A minibinder against a phage protein from Gammaproteobacteria

The surface our binder covers, on a phage protein from Gammaproteobacteria, is assembled from helices, strands and loops. It mixes hydrophobic side chains with acidic and basic ones.

Here is the target: MSQYRDKFLSLWSQLRISQSFWIVDDIINEEFWIVDIDDITLEIRPQQNIKITKHAFVAVIDYLVEHNHFIDNACEVRTGDTYERSVPLSRVVQEANPYMTECCLNYVLAILKALGIVDITATRLNRVWLVELPDDDVESNE

And here is our starting minibinder, 66 residues long: NPLSFSMEDLSEPEREFLRAIVQMQREGKISEEQAFQFFRFVMELASGEPVSDEDVRAVIEEFENQ

Predicted structure:
Amino acid sequence: MSQYRDKFLSLWSQLRISQSFWIVDDIINEEFWIVDIDDITLEIRPQQNIKITKHAFVAVIDYLVEHNHFIDNACEVRTGDTYERSVPLSRVVQEANPYMTECCLNYVLAILKALGIVDITATRLNRVWLVELPDDDVESNE
Amino acid sequence: NPLSFSMEDLSEPEREFLRAIVQMQREGKISEEQAFQFFRFVMELASGEPVSDEDVRAVIEEFENQ
């Protein structure tokens, strides 16, 4: 279990109803907010009842960690005009979230960015990477 | 061999989610393999450790016998 997974799990209980987020995109300026949350899922608006499992967030984090996607090896979020050409990360989210047939990757990434776990470029070639976490006040043991 | 994991180790929202997974699989909305992976994921999240395929199958049976 990575330090990023642990951080996310500790922050899940801090997500609250009415907390809002912005999609990170070069064209679309869309706000969404949490309308319900429990120990395993959250639900957002303004779209229909979009439910996202905690599993989807963890799956994204685990993928980024496994493939070493830090700032110098940023992960492509999509490579064209449609999500059907999306990189494996879009499929990771889709397989981890049984409630949606369409990709919810943008919502997952916006929340992870707000939690300080990832950062995202808002350009035509969207990329995501794990933010370097501060040390846990570990004393230097030279 | 005592069972290392059971339904009692899950929170009620986790149990509700997994009951929904069983129902979705019975309705053909997700495959048996997908359902298996959802069970494994929830169980590993709850325990904080890797879970064996045997334990996953045992817990699936618990849910299917409700």

The structures and outcomes you will meet are all computed, and none comes from a binding measurement. Every mutation is in the binder, and each design is made from the running best and compared with it.

We begin in the binder's second helix with F41S. The phenylalanine rests against target K54, H55 and V58. F41S is a predicted loss for binding. The model cannot place this binder reliably, perhaps because serine leaves that helical patch uncovered.

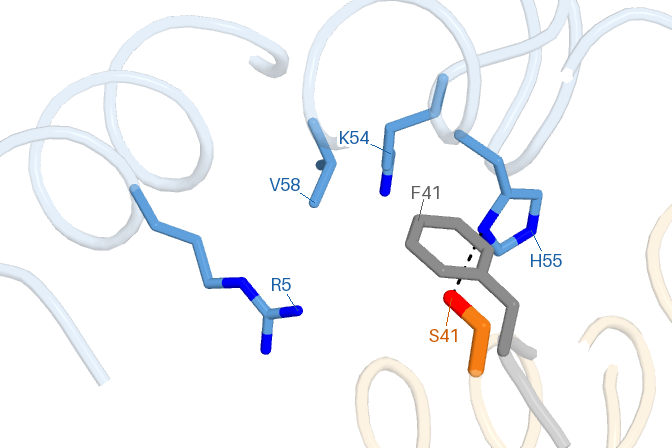
F41S near target K54, H55 and V58, with the old side chain gray, the new one orange and the target's residues blue. Here and below, any dashes link polar atoms that lie close in one sampled model; the discussion ignores those that don't recur across predictions.

F41L puts leucine in place of the same ring. Here the model reports greatly impaired binding, again with an uncertain placement. Greasiness alone seems not to replace a broad, flat side chain.

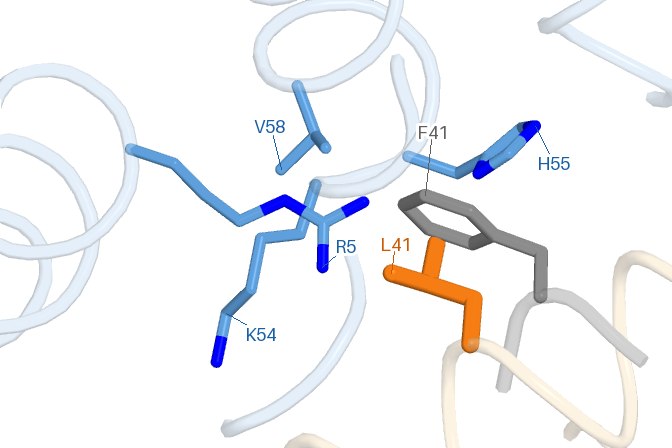
F41L beside target K54, H55 and V58.

F41D brings an acid to the spot where the ring meets target K54. It is predicted to make binding weaker, and no dependable complex emerges. Any attraction to the lysine apparently fails to repay the lost packing.

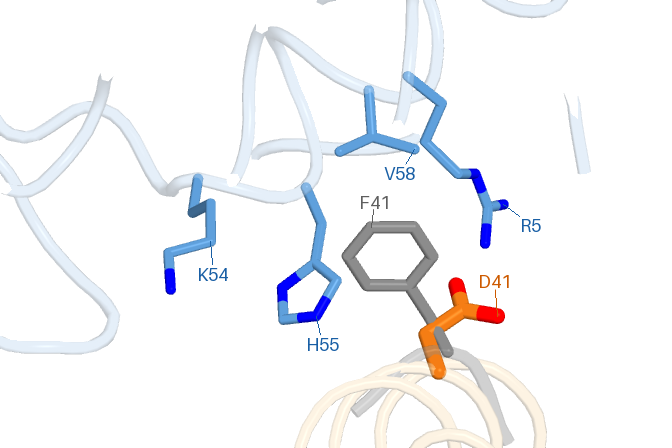
F41D beside target K54, H55 and V58.

Now to the first helix and F17D. This phenylalanine lies against target I40, T53, P98 and Y99. F17D is a large predicted loss, with no settled binding position. A short, charged group probably suits this mostly nonpolar surface poorly.

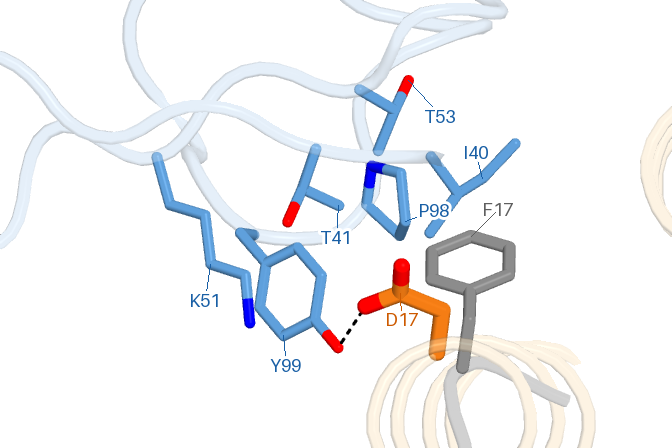
F17D with target I40, T53, P98 and Y99.

S11I replaces a loop serine that hydrogen-bonds to target D39. The model's verdict is impaired binding, and it is unsure where the binder sits. Isoleucine cannot make that side-chain bond, though its bulk could also be responsible.

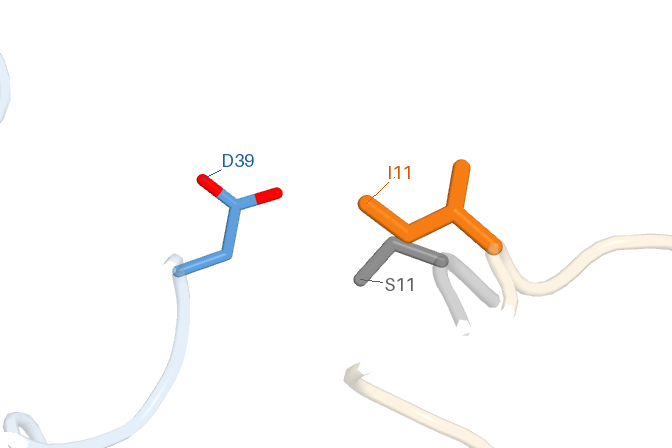
S11I next to target D39.

F38N changes a second-helix ring that touches target H55, A96 and P98. It is predicted to make binding stronger, and becomes the running best. The asparagine hydrogen-bonds to H55 and still touches P98. Binder M24 and I30 now reach P98 too, and binder Q34 bonds to the backbone of target E95. A smaller, polar residue may let its neighbors settle closer.

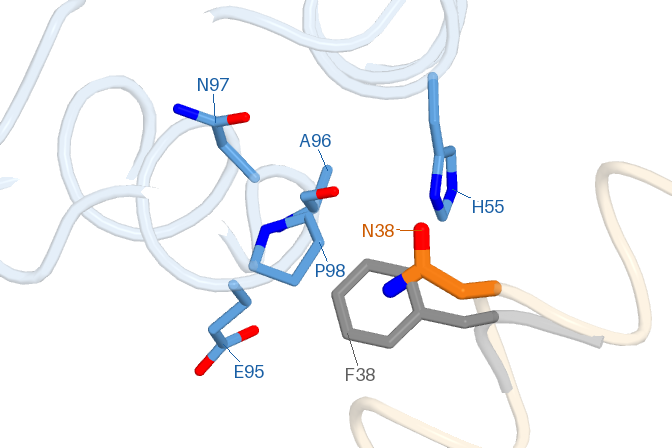
F38N with target H55, E95, A96 and P98.

F41Q swaps the ring on target K54, H55 and V58 for an amide. This is a large predicted loss, and the complex cannot be modelled with confidence. Glutamine has reach, but presumably lacks the flat, nonpolar face this patch favors.

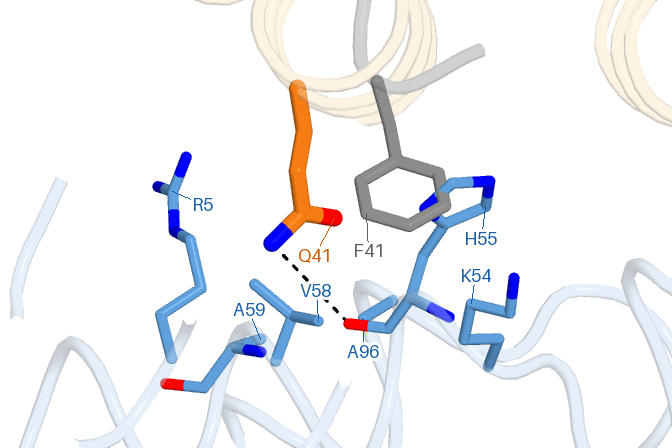
F41Q near target K54, H55 and V58.

K29R alters a loop lysine with no lasting target contact. The model returns essentially unaltered binding, so we keep lysine. Arginine finds no regular partner either, which likely explains the indifference.

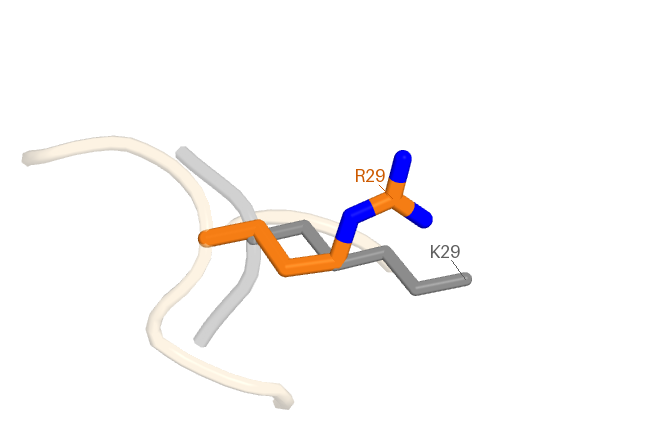
K29R, with no target residue near enough to draw.

F17V revisits the ring on target I40, T53, P98 and Y99. It is predicted to make binding much weaker. Valine holds on to I40 alone, and binder Q34 loses its bond to target E95. It looks too short to span the site.

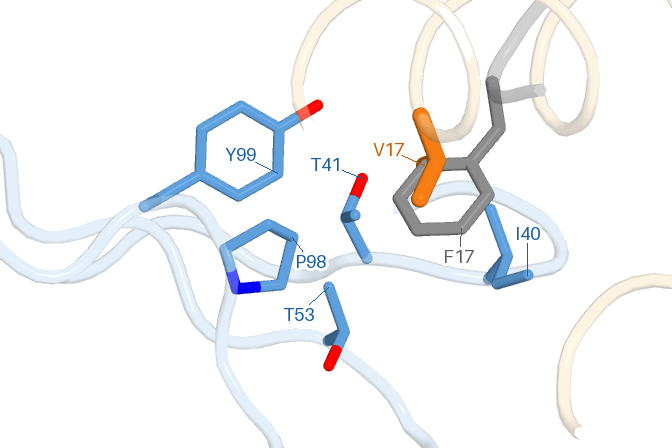
F17V with target I40, T53, P98 and Y99.

F17Y adds a hydroxyl to that same ring. It is roughly binding-neutral in the prediction, so phenylalanine stays. Tyrosine keeps the ring's contacts and hydrogen-bonds to target H55 and the backbone of A96. Neighbors shift as well: binder A20 gains target P98, for instance, while binder M24 leaves target Y99 and binder Q34 loses its backbone bond. These changes may cancel out.

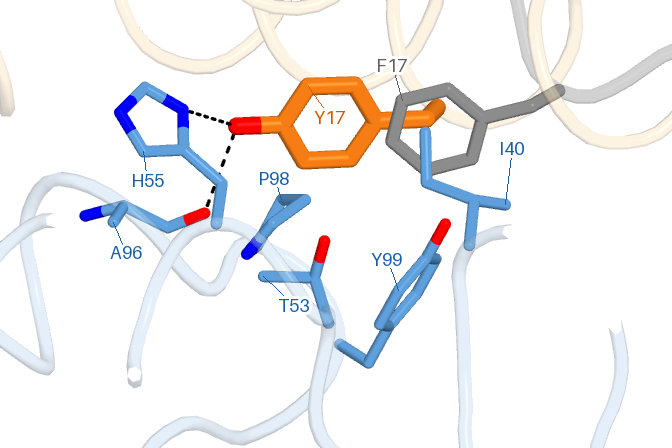
F17Y with target I40, H55, A96, P98 and Y99.

L45V shortens a second-helix leucine that leans on target L9. The model gives strongly impaired binding. Valine still touches L9, so the contacts do not explain the drop.

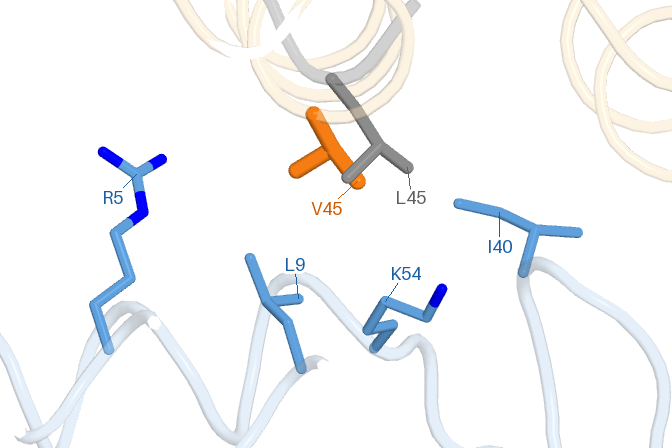
L45V near target L9 and K54.

L45I reshapes the leucine facing target L9 without changing its size. It is expected to make binding much weaker, although that contact again survives. Isoleucine and valine both branch next to the backbone, which may suit this helix or its packing less well.

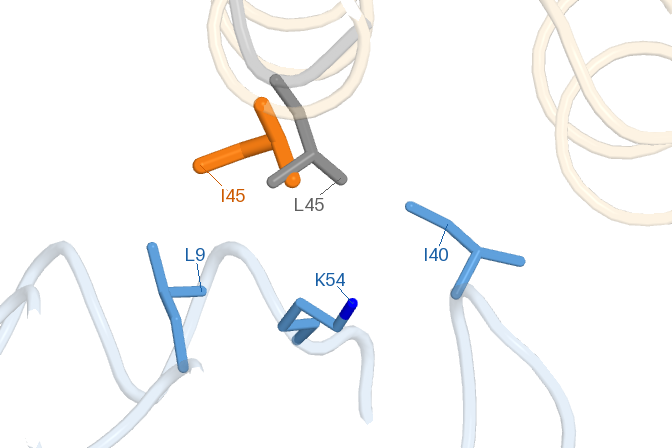
L45I near target L9 and K54.

M24L replaces a first-helix methionine lying on target P98 and Y99. It is a predicted gain for binding, and joins F38N in the running best. Leucine touches the same residues. My guess is that a less flexible, helix-friendly side chain makes those contacts at lower cost.

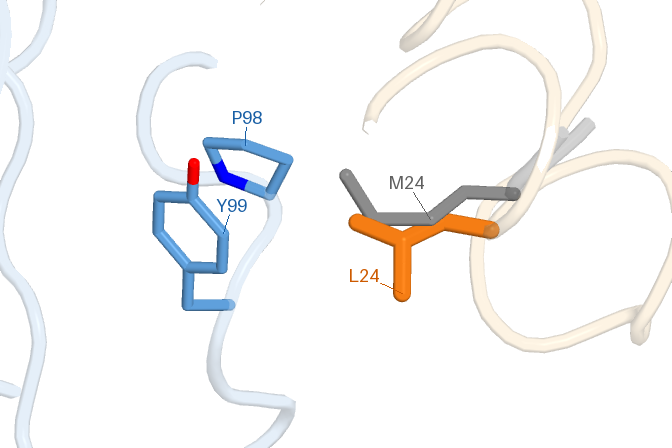
M24L beside target P98 and Y99.

We try F41L on this new background, where the ring still covers target K54, H55 and V58. The computed result is severely impaired binding. Leucine retains only H55. Binder F17 and L45 now touch H55, and binder N38 bonds to the backbone of target E95, while binder I30 leaves target P98. That rearrangement apparently cannot replace the ring's coverage.

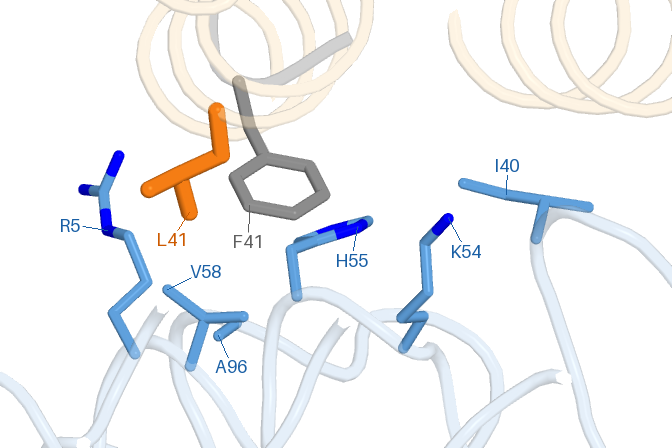
F41L with target K54, H55, V58 and A96.

E14A concerns a first-helix glutamate close to target D39, another acid. It is predicted to make binding stronger, and we carry it forward. Alanine nestles against target I40. Relief of charge repulsion is a likely reason, perhaps helped by the new nonpolar contact.

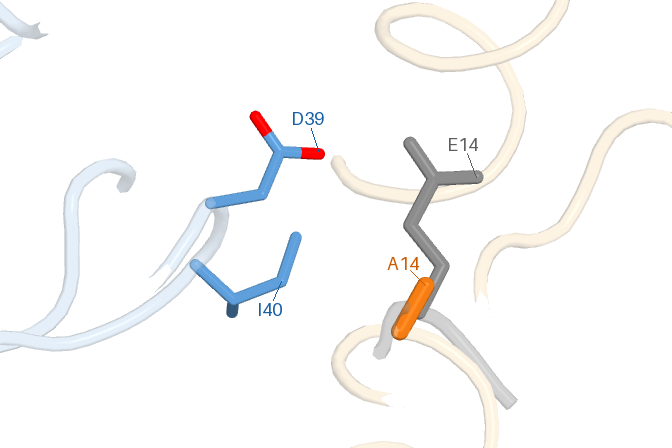
E14A next to target D39 and I40.

N38L replaces the asparagine that hydrogen-bonds to target H55. This is a large predicted loss, leaving the binder's position in doubt. Leucine, like the original phenylalanine, cannot form that bond, which suggests the site prefers a compact polar group.

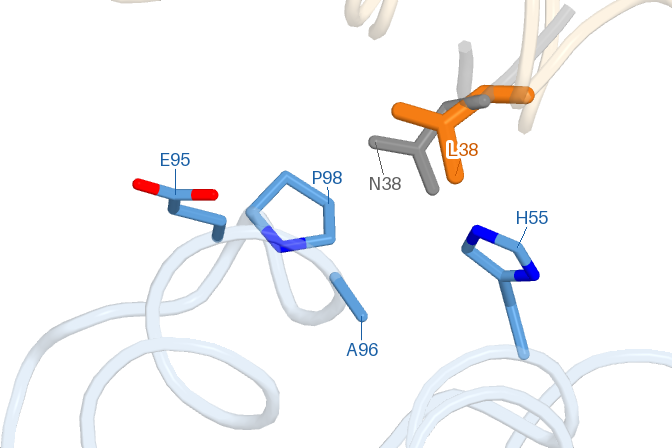
N38L with target H55, E95, A96 and P98.

P13G changes a proline in the first helix that rests on target D38. The model indicates impaired binding. Glycine only grazes target D38, D39 and I40, although binder S11 regains a hydrogen bond to D39 that the running best lacks. Both lost packing and a looser backbone could contribute.

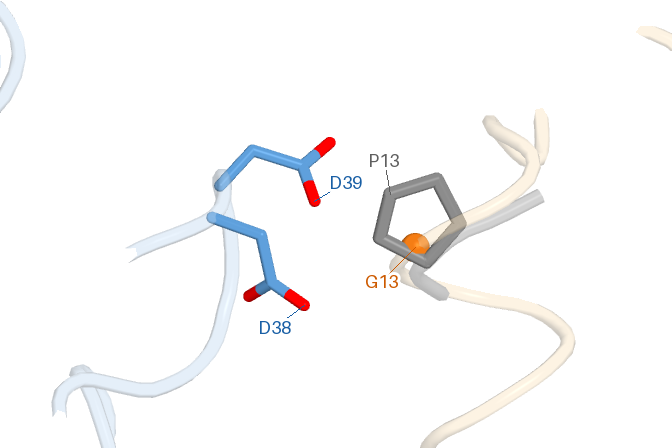
P13G next to target D38 and D39.

L24F enlarges the leucine, which in the running best touches target P98. It is predicted to make binding far weaker. The ring reaches target P98 and Y99, and binder S11 bonds to target D39, so the contacts offer no explanation. Phenylalanine may simply be too bulky here.

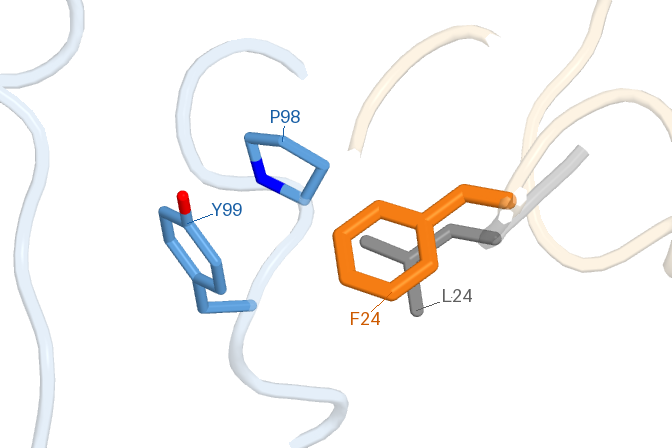
L24F beside target P98 and Y99.

F41Y adds a hydroxyl to the ring on target K54, H55 and V58. It is a predicted loss for binding. Tyrosine touches H55 and A59 instead. Binder L24 and I30 leave target P98, and binder L45 leaves target K54, while binder S11, F17 and N38 pick up contacts. The hydroxyl seems to nudge the whole interface out of position.

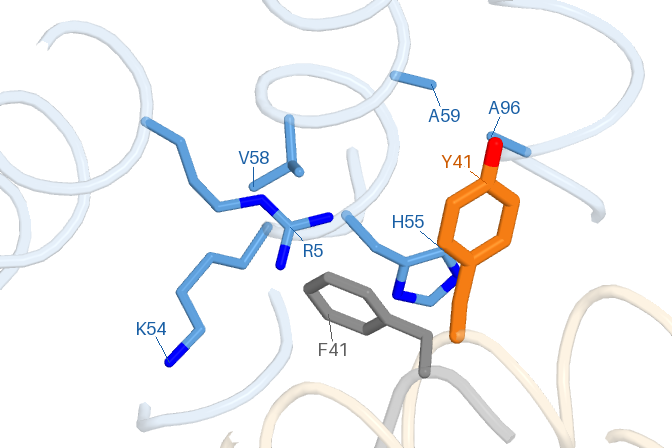
F41Y with target K54, H55, V58 and A59.

The best design overall is therefore E14A/M24L/F38N. It is predicted to bind far better than the start, with a confidently modelled interface.

Here is its sequence: NPLSFSMEDLSEPAREFLRAIVQLQREGKISEEQAFQNFRFVMELASGEPVSDEDVRAVIEEFENQ

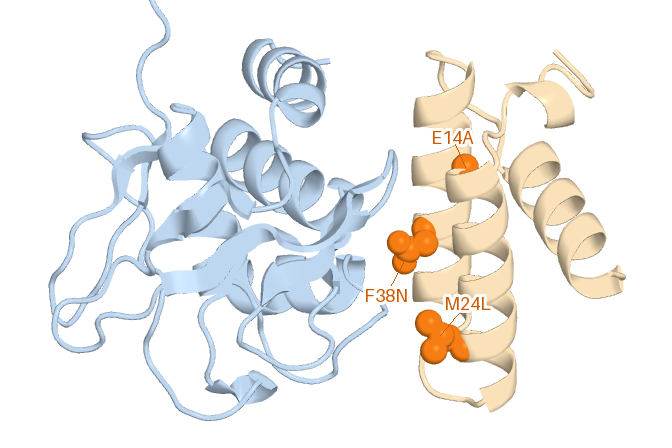
The whole final complex, with the target pale blue, the binder pale orange and the side chains that differ from the start as orange spheres.

So what does this target want? The predictions favor aromatic rings at binder positions 17 and 41. Position 17, spanning target I40, T53, P98 and Y99, accepts phenylalanine or tyrosine. Position 41, over target K54, H55 and V58, prefers phenylalanine to everything else we tried.

Around those rings, the predictions favor asparagine at binder 38 to bond with target H55, leucine at 24 against target P98, and leucine at 45 against target L9. At the target's acidic edge, D38 and D39, they favor binder proline at 13, alanine at 14, and serine over isoleucine at 11.

They argue against an acid at binder 14, small or charged replacements for either ring, a hydrophobic residue at 38, a ring at 24, and branching next to the backbone at 45. Added contacts alone do not ensure better predicted binding: the size and shape of each side chain appear to matter too.